# Nanobody contacts on a helical face of a YbjN domain

A surface that mixes exposed leucines with charged side chains poses a chemical problem: a binder must cover the nonpolar patch without stranding the neighbouring charges away from water. Such a surface, on a YbjN domain-containing protein from Bacilli, was the target of a 113-residue nanobody. All structures and binding outcomes described here were computed, and none was tested experimentally.

Target sequence: MNHAQNFERYITQSNIGYDLIPFEDGAKGFRFYQQLENGPQLLLGVLFNANDSIVDITVFNIAKITNPLKVEMYLNLLNELNNQYRYTKFAKVDNEIQANYSLPLIENQDMSDIIVELMLLVLRSVEDSFPKIMKLQWA

Starting nanobody: DVQLQASGGGSVQAGGSLRLSCVASQNITSFLLLGWYRQVPGSQRERVALIILDGINYAGSVEGRFTISRDNAKNSIYLQMNNLKPEDSAVYYCRALSRDPYWGQGTQVTVSS

This is the structural model for those sequences.
């Protein structure tokens, strides 16, 4: 079964806007923007790999580390956040802070409900943690 | 933890109406997902109606007959069920997503022909 198609149907029925991003190898990406009440517009991606067996949920551009002297402080904060949230992995990728959850897909099962819920749980964890991340950026 | 209290179930004749309520123990304005699932014994819980971000998703079997709504001041969500059919008989559960996902305790809806 095509999990990416089931997911697209689900979010379309929910009137959630998205951009479709095709990949040369057959992977399919869904891009969402979510405005924080007291912060920036977050970039959220849901990526189905080429053989429809794994989905990656990622929030990009949470913060950019422009001061290399702060790297250790960021890593300590990320460790704190990773101990605080059950689902989300917070990571430094190059000089960008991202949040991620990866989920294996079960053959012959529509998993759109759980994928959407995980997408929202990751998003919530970023929204909740954003003030701490920004406090460190301005320190 | 979030506590969810569902109520409003009962017995009704086909064609009748019921209104389900679910009261949360905390402010629901921060929840990204709120709504209702239902379960018939021996089956998986199935989606009925959800408020997801600023959108609403209805199962095809209930669209046009059921209406989900929320009252932020009362920390409550509601499911207005009109033109009820025997196949709507189930235990209805409210679902919420804040920091974690949560289920309420169920409320029985029984529709007799």
């Amino acid at each position: 079964m095509n999990h990416a198609q089931n997911f697209e149907r689900y979010i379309t029925q929910s009137n959630i806007g998205y951009d479709l991003i095709p990949f040369e190898d057959g992977a399919k990406g869904f891009r969402f923007y979510q405005q924080l009440e007291n912060g920036p517009q977050l970039l959220l991606g849901v990526l189905f790999n080429a053989n429809d067996s794994i989905v990656d949920i990622t929030v990009f551009n949470i913060a950019k580390i422009t001061n290399p002297l702060k790297v250790e402080m960021y890593l300590n904060l990320l460790n704190e956040l990773n101990n605080q949230y059950r689902y989300t992995k917070f990571a430094k990728v190059d000089n960008e802070i991202q949040a991620n959850y990866s989920l294996p897909l079960i053959e012959n099962q529509d998993m759109s409900d759980i994928i959407v819920e995980l997408m929202l749980l990751v998003l919530r964890s970023v929204e909740d943690s954003f003030p701490k991340i920004m406090k460190l950026q301005w320190a | 933890d979030v506590q969810l209290q569902a109520s409003g179930g009962g017995s009704v004749q086909a064609g009748g109406s019921l209104r389900l309520s679910c009261v949360a123990s905390q402010n629901i304005t921060s929840f990204l997902l709120l709504g209702w699932y239902r379960q018939v014994p021996g089956s998986q819980r199935e989606r009925v109606a959800l408020i997801i971000l600023d959108g609403i998703n209805y199962a095809g079997s209930v669209e046009g007959r059921f209406t989900i709504s929320r009252d932020n001041a009362k920390n409550s969500i509601y499911l207005q069920m009109n033109n009820l059919k025997p196949e709507d008989s189930a235990v209805y559960y409210c679902r919420a997503l804040s920091r974690d996902p949560y289920w309420g305790q169920g409320t029985q809806v029984t529709v007799s022909s």

Residues are numbered sequentially along each chain, not by an antibody scheme. The site centred on the target's helical Leu120 and Leu121, flanked by Asp113, Glu117 and Arg124, with Tyr10 to Ile16 on one side and the Tyr85 to Tyr87 loop on the other. Each round changed the current lead, initially the starting nanobody, and was compared with it.

## The CDR3 edge

Round 1 introduced P101Q in CDR3, where the nanobody's proline rested against the target's Tyr87 and Leu121. The change was predicted to weaken binding. No reliable bound arrangement emerged, perhaps because a long polar side chain suited this nonpolar spot poorly.

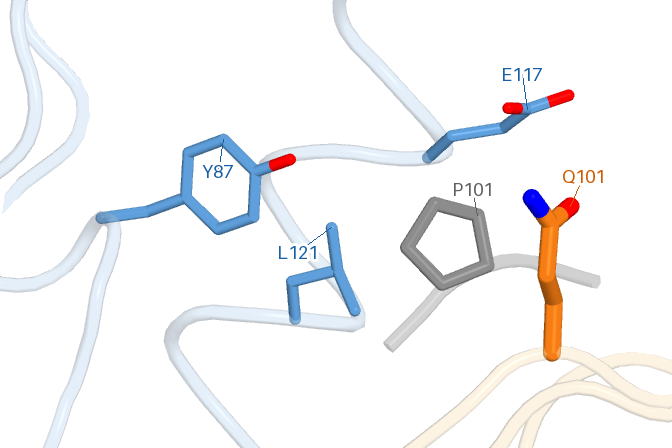
P101Q beside target Tyr87, Glu117 and Leu121, with the old side chain gray, the new one orange and target residues blue. Each close-up shows one of several predicted models, with close polar atoms joined by dashes; some don't hold up in repeat predictions, and the text doesn't count them.

Round 2 replaced the same proline through P101A. Predicted binding remained comparable, and the lead was kept. Alanine only grazed target Glu117, while the nanobody's Arg99 exchanged a hydrogen bond to the Gln84 backbone for a salt bridge with Asp128. The proline ring thus appeared dispensable, although the new bridge may have offset its loss.

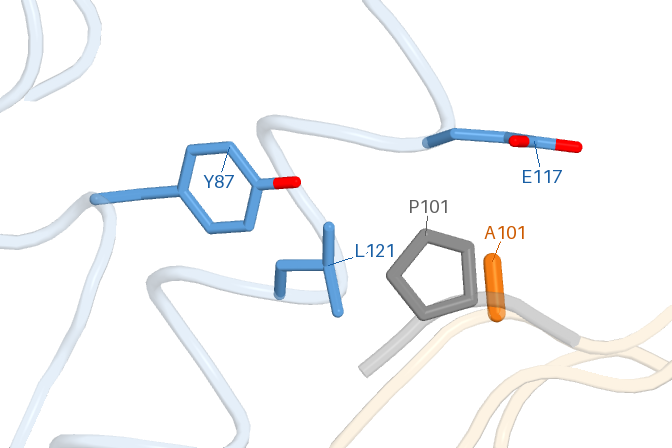
P101A near target Tyr87, Glu117 and Leu121.

## The three loops and their partners

Round 3 combined S30R+R95P+D100F. The nanobody's Ser30, in CDR1, had made a backbone hydrogen bond to target Arg124, and its CDR3 residues Arg95 and Asp100 had formed salt bridges with Glu117 and Arg86, respectively. This variant fell far below the current lead in predicted binding and had no dependable pose. Losing the charge pairs or placing arginine beside arginine could have been responsible, but the changes were not separated.

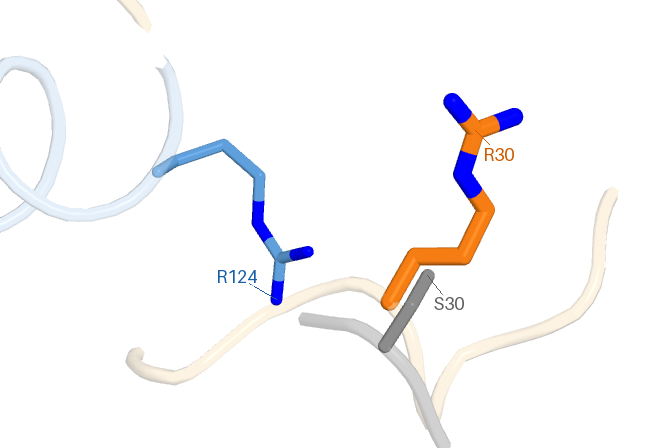
S30R near target Arg124, with the variant laid onto the earlier design's pose.

Round 4 tested I52W in CDR2, where isoleucine lay against the target's Tyr10 and Ile16. The change was expected to weaken binding greatly. The complex could not be modelled with confidence, suggesting that the indole was too bulky for this space.

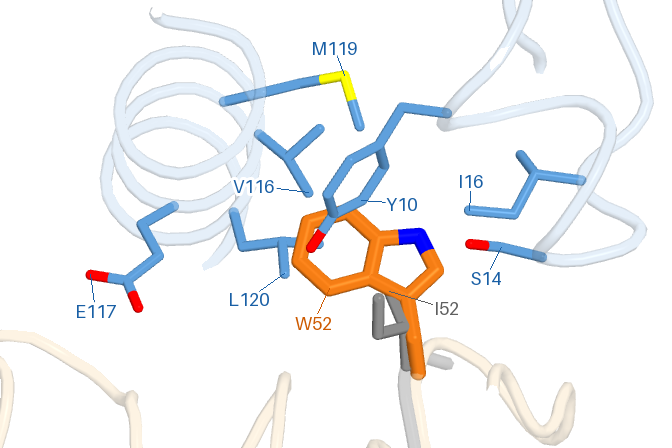
I52W among target Tyr10, Ile16, Val116 and Leu120, overlaid on the earlier design's pose.

Round 5 made F31M+L53G+R99Q. The nanobody's Phe31 had no persistent target contact, Leu53 covered target Leu120, and Arg99 lay against Tyr85 while hydrogen-bonding to the Gln84 backbone. Computed binding deteriorated sharply, leaving no credible pose. Glycine may have uncovered Leu120, although any of the three changes could have contributed.

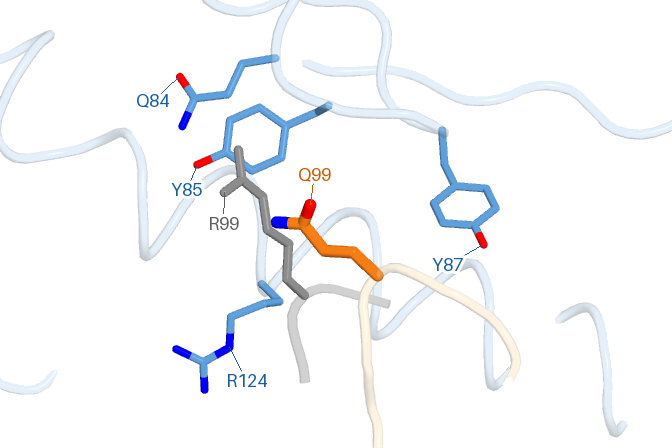
R99Q near target Gln84, Tyr85, Tyr87 and Arg124, superimposed on the earlier design's pose.

Round 6 applied S30T+L32I+I56V. Besides Ser30 and its bond to target Arg124, this involved CDR1 Leu32, which contacted Leu120 and Arg124, and CDR2 Ile56, which brushed Gln13 to Asn15. The variant roughly matched the current lead in predicted binding and was not adopted. Thr30 kept the backbone bond, Ile32 met Leu120 and Leu123, and Val56 stayed peripheral. The nanobody's Ile52 also reached Leu120, while Arg99 lost its Gln84 bond. These conservative changes apparently preserved the overall fit.

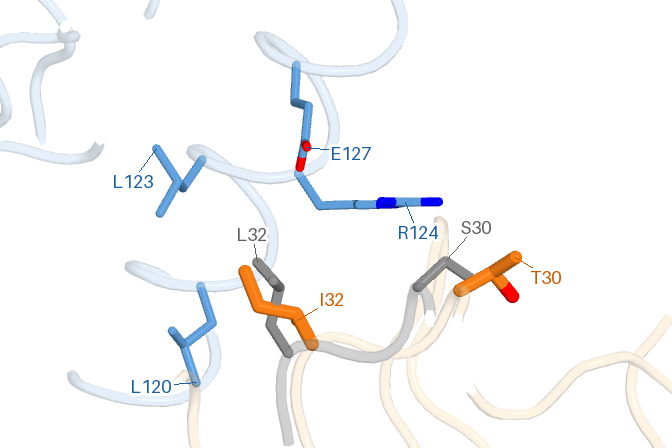
L32I and S30T beside target Leu120, Leu123, Arg124 and Glu127.

## CDR3 along the central helix

Round 7 introduced L97M in CDR3, where leucine sat against the target's Glu117, Leu120 and Leu121. The change was predicted to weaken binding severely. No reliable pose was found. Methionine is also nonpolar, so its longer, unbranched shape was the likelier difficulty.

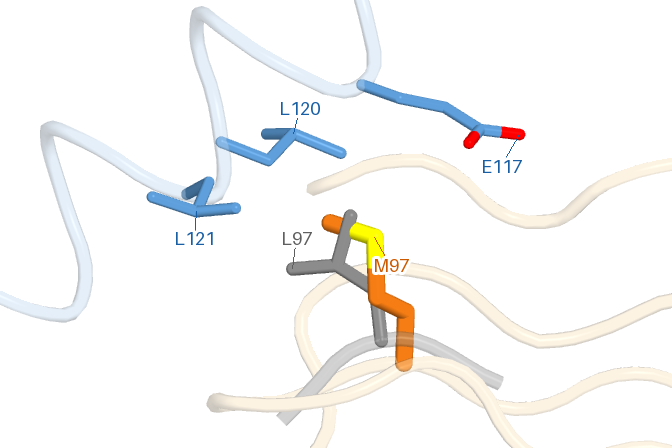
L97M beside target Glu117, Leu120 and Leu121.

Round 8 replaced that centrally placed leucine through L97Y. Modelled binding again deteriorated sharply, with no trustworthy placement of the nanobody. A large aromatic ring probably could not fit so close to the helix.

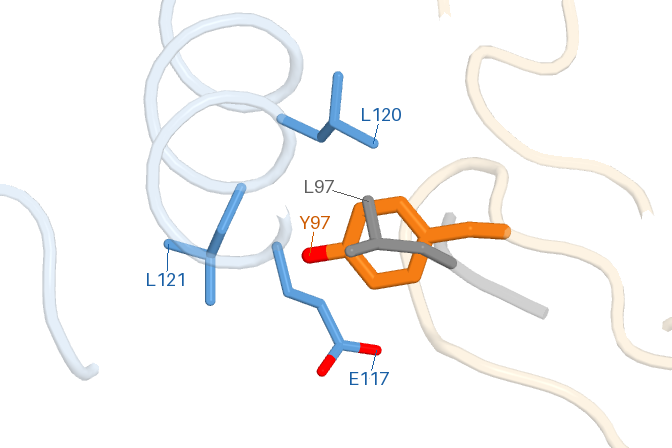
L97Y beside target Glu117, Leu120 and Leu121.

Round 9 combined F31L+L53Y+L97M, changing the nanobody's Phe31, which lacked a steady contact, and two leucines that met target Leu120. This variant greatly underperformed the current lead in predicted binding and gave no dependable pose. L97M had done as much alone, so little could be learned about the other two changes.

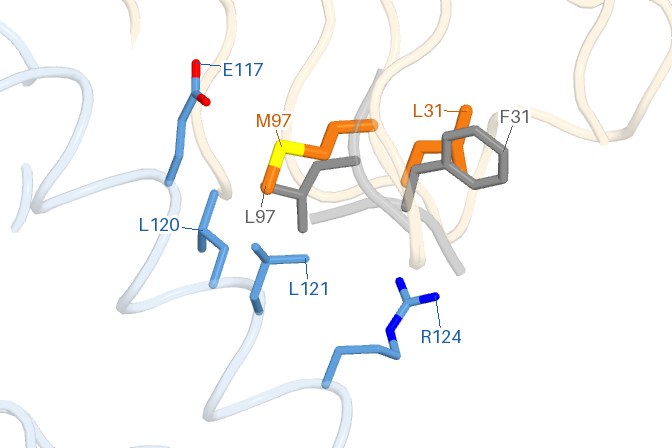
L97M and F31L with target Glu117, Leu120, Leu121 and Arg124.

Round 10 made I28V+S30D+L97I. The nanobody's Ile28 had no lasting target contact, Ser30 made the backbone bond to Arg124, and Leu97 spanned Glu117, Leu120 and Leu121. The combination was predicted to strengthen binding and became the current lead. Val28 still made no steady contact, Asp30 retained the bond, and Ile97 rested on Glu117 and Leu121. Aspartate may have complemented the positive Arg124, though no salt bridge was seen, and isoleucine preserved a compact, branched shape. No change could be credited individually.

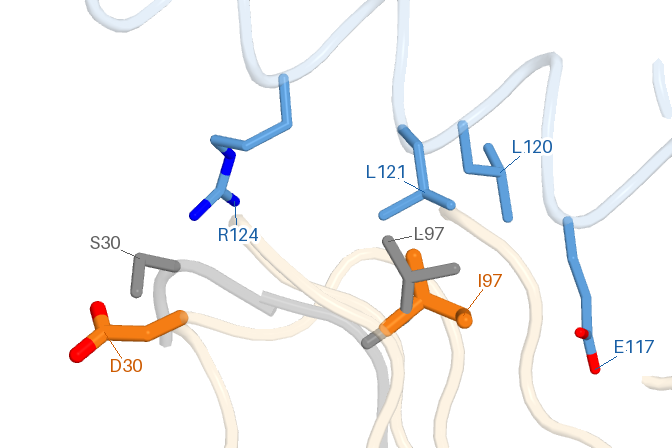
L97I and S30D beside target Glu117, Leu120, Leu121 and Arg124.

Round 11 tested R99T, replacing the CDR3 arginine that contacted target Tyr85 and the Gln84 backbone. Predicted binding improved, and the change was carried forward. Threonine nestled against Tyr85, Arg124 and Asp128, although the nanobody's Asn57 lost a hydrogen bond to the Tyr10 backbone. A short, neutral side chain may have fitted more closely while removing a positive charge near Arg124.

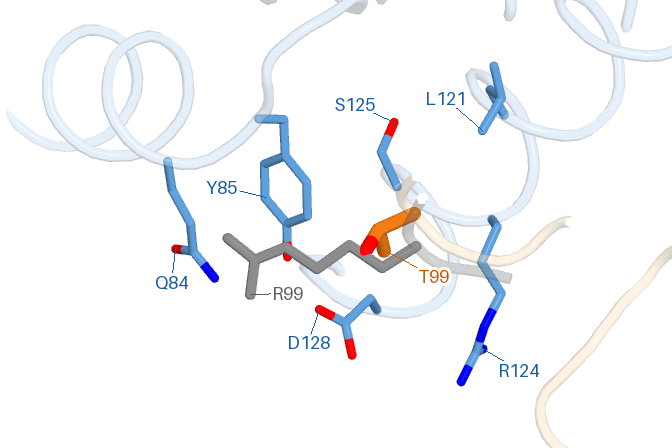
R99T among target Gln84, Tyr85, Arg124 and Asp128.

## The leucine patch and its flanks

Round 12 introduced L33I, at a nanobody leucine that lay on target Leu120. The variant fell far short of the current lead in predicted binding, with no credible bound arrangement. The two side chains are isomers, so branching next to the backbone may have disturbed the local fit, but the contacts did not establish a cause.

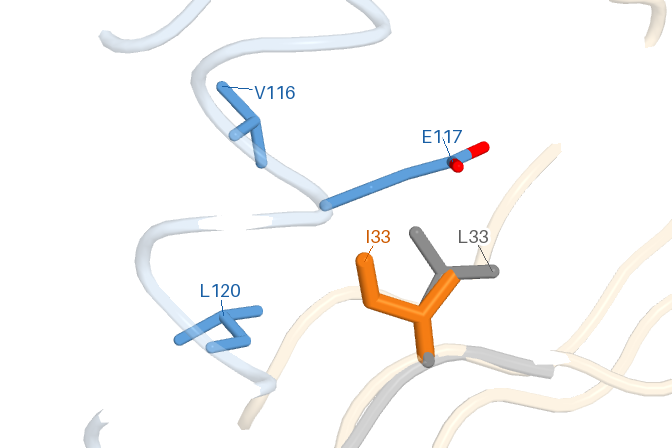
L33I near target Val116, Glu117 and Leu120.

Round 13 applied P101V to the proline adjoining target Tyr87 and Leu121. The change was expected to weaken binding. Valine touched Leu121 but not Tyr87, which instead hydrogen-bonded to the nanobody's Asp100. Ile97 lost a contact with Leu120 that it made in the current lead. The branched side chain may have nudged CDR3 out of position.

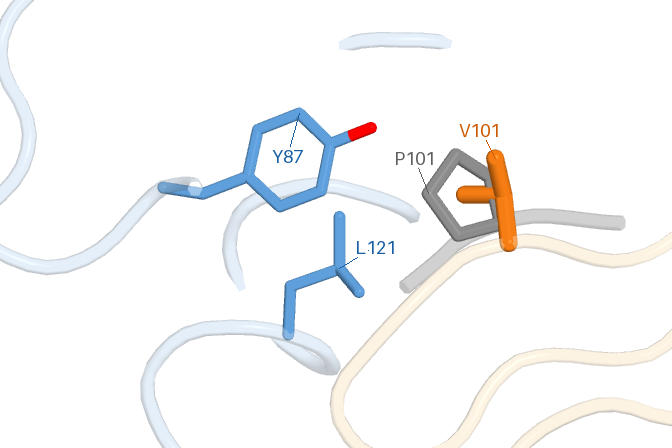
P101V beside target Tyr87 and Leu121.

Round 14 tested I52Y at the CDR2 contact with target Tyr10 and Ile16. Computed binding deteriorated steeply, and no reliable pose emerged. Together with the tryptophan result, this suggested that the space accommodated an aliphatic side chain more readily than a large ring.

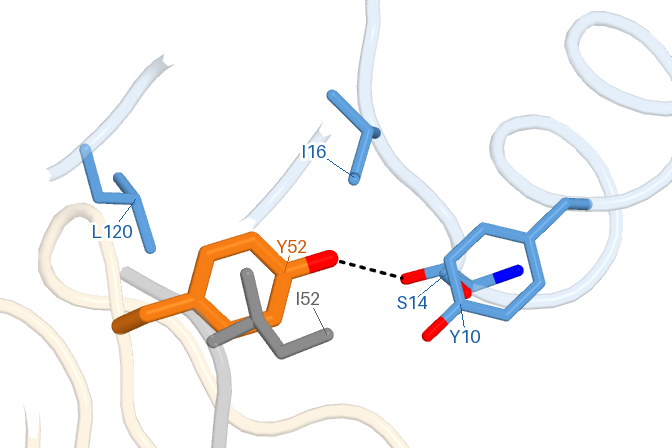
I52Y among target Tyr10, Ser14, Ile16 and Leu120.

Round 15 returned to the proline against target Tyr87 and Leu121 with P101H. This variant greatly underperformed the current lead in predicted binding. Histidine retained those neighbours and added Glu117, and the nanobody's Ile52 reached Val116 and Leu120, but Ile97 lost Leu120. The added contacts evidently did not compensate, perhaps because a bulky polar ring displaced CDR3.

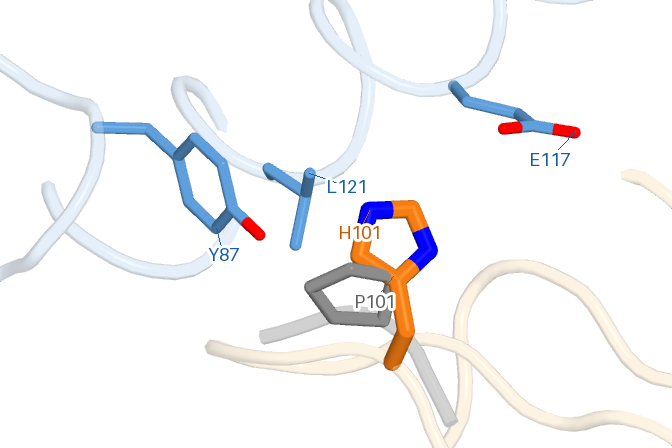
P101H beside target Tyr87, Glu117 and Leu121.

Round 16 made N57Y in CDR2, where asparagine touched and hydrogen-bonded to target Ser14. The change was predicted to weaken binding greatly. The complex could not be placed with confidence, probably because tyrosine was too large to reproduce that close polar contact.

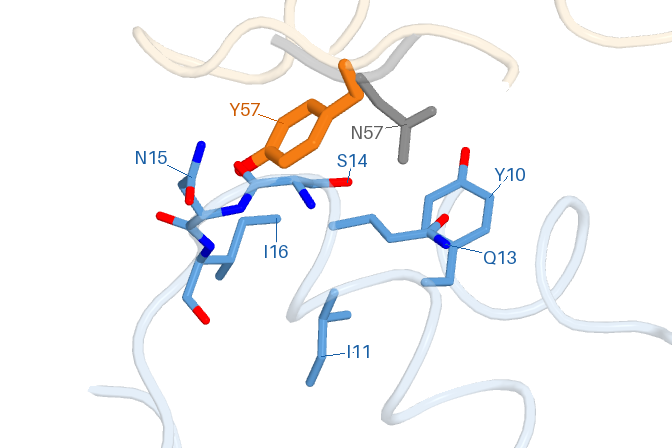
N57Y near target Tyr10, Gln13, Ser14 and Ile16, with the variant laid onto the earlier design's pose.

Round 17 replaced the nanobody's Leu33, on target Leu120, through L33Y. Predicted binding deteriorated. Tyrosine hydrogen-bonded to Tyr10 and Glu117 and lay against Val116, Glu117 and Leu120, while the nanobody's Ile52 gained Val116 and Thr99 gained Ser125. However, Ile97 lost Leu120 and Pro101 lost Leu121, suggesting that the ring made its new bonds at the expense of CDR3 packing.

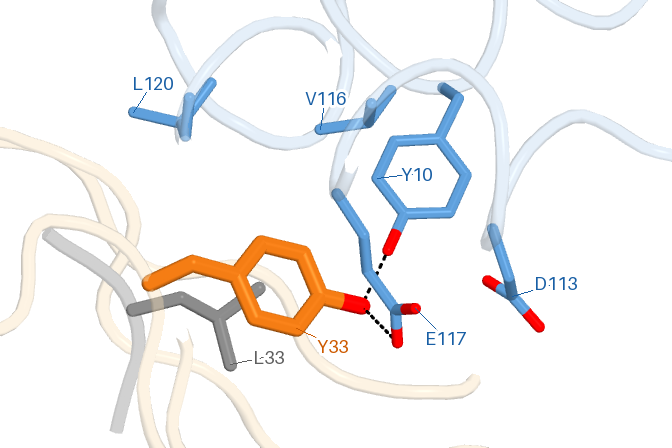
L33Y among target Tyr10, Asp113, Val116, Glu117 and Leu120.

## The whole interface

The best design was the lead from round 11, carrying I28V+S30D+L97I+R99T. Its interface was modelled with confidence, and its predicted binding was far better than that of the starting nanobody.

Final nanobody: DVQLQASGGGSVQAGGSLRLSCVASQNVTDFLLLGWYRQVPGSQRERVALIILDGINYAGSVEGRFTISRDNAKNSIYLQMNNLKPEDSAVYYCRAISTDPYWGQGTQVTVSS

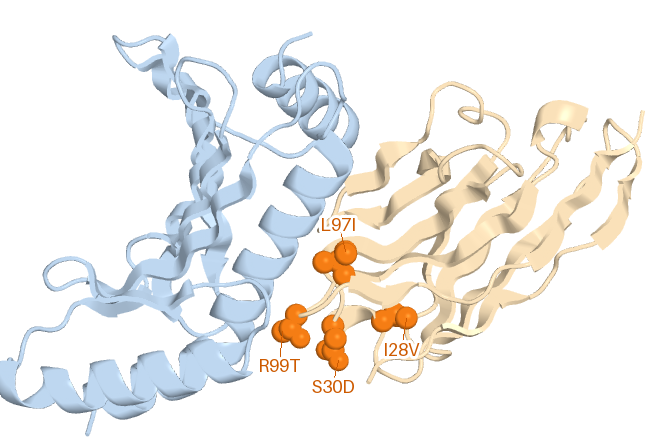
The final complex, with the target pale blue, the nanobody pale orange and side chains that differ from the start as orange spheres.

The predictions favored covering the target's Leu120 and Leu121 with closely fitted aliphatic side chains, supplied by the nanobody's Leu32, Leu33, Leu53 and Ile97. Position 33 did best with leucine, whereas position 97 accepted leucine or isoleucine. On the flanks, they favored Ile52 against target Tyr10 and Ile16, the small polar Asn57 at Ser14, the short neutral Thr99 between Tyr85 and Arg124, and proline or alanine at position 101.

The best design also gave the surrounding charges partners: nanobody Arg47 paired with target Asp113, Arg95 and Tyr37 with Glu117, and Asp100 with Arg86, while Asp30 made a backbone bond to Arg124. None of these was tested in isolation.

The predictions disfavored aromatic rings at nanobody positions 33, 52, 57, 97 and 101, along with isoleucine at 33, methionine at 97, and glutamine or valine at 101. Preserving the snug fit over the target's leucines appeared to matter more than adding contacts.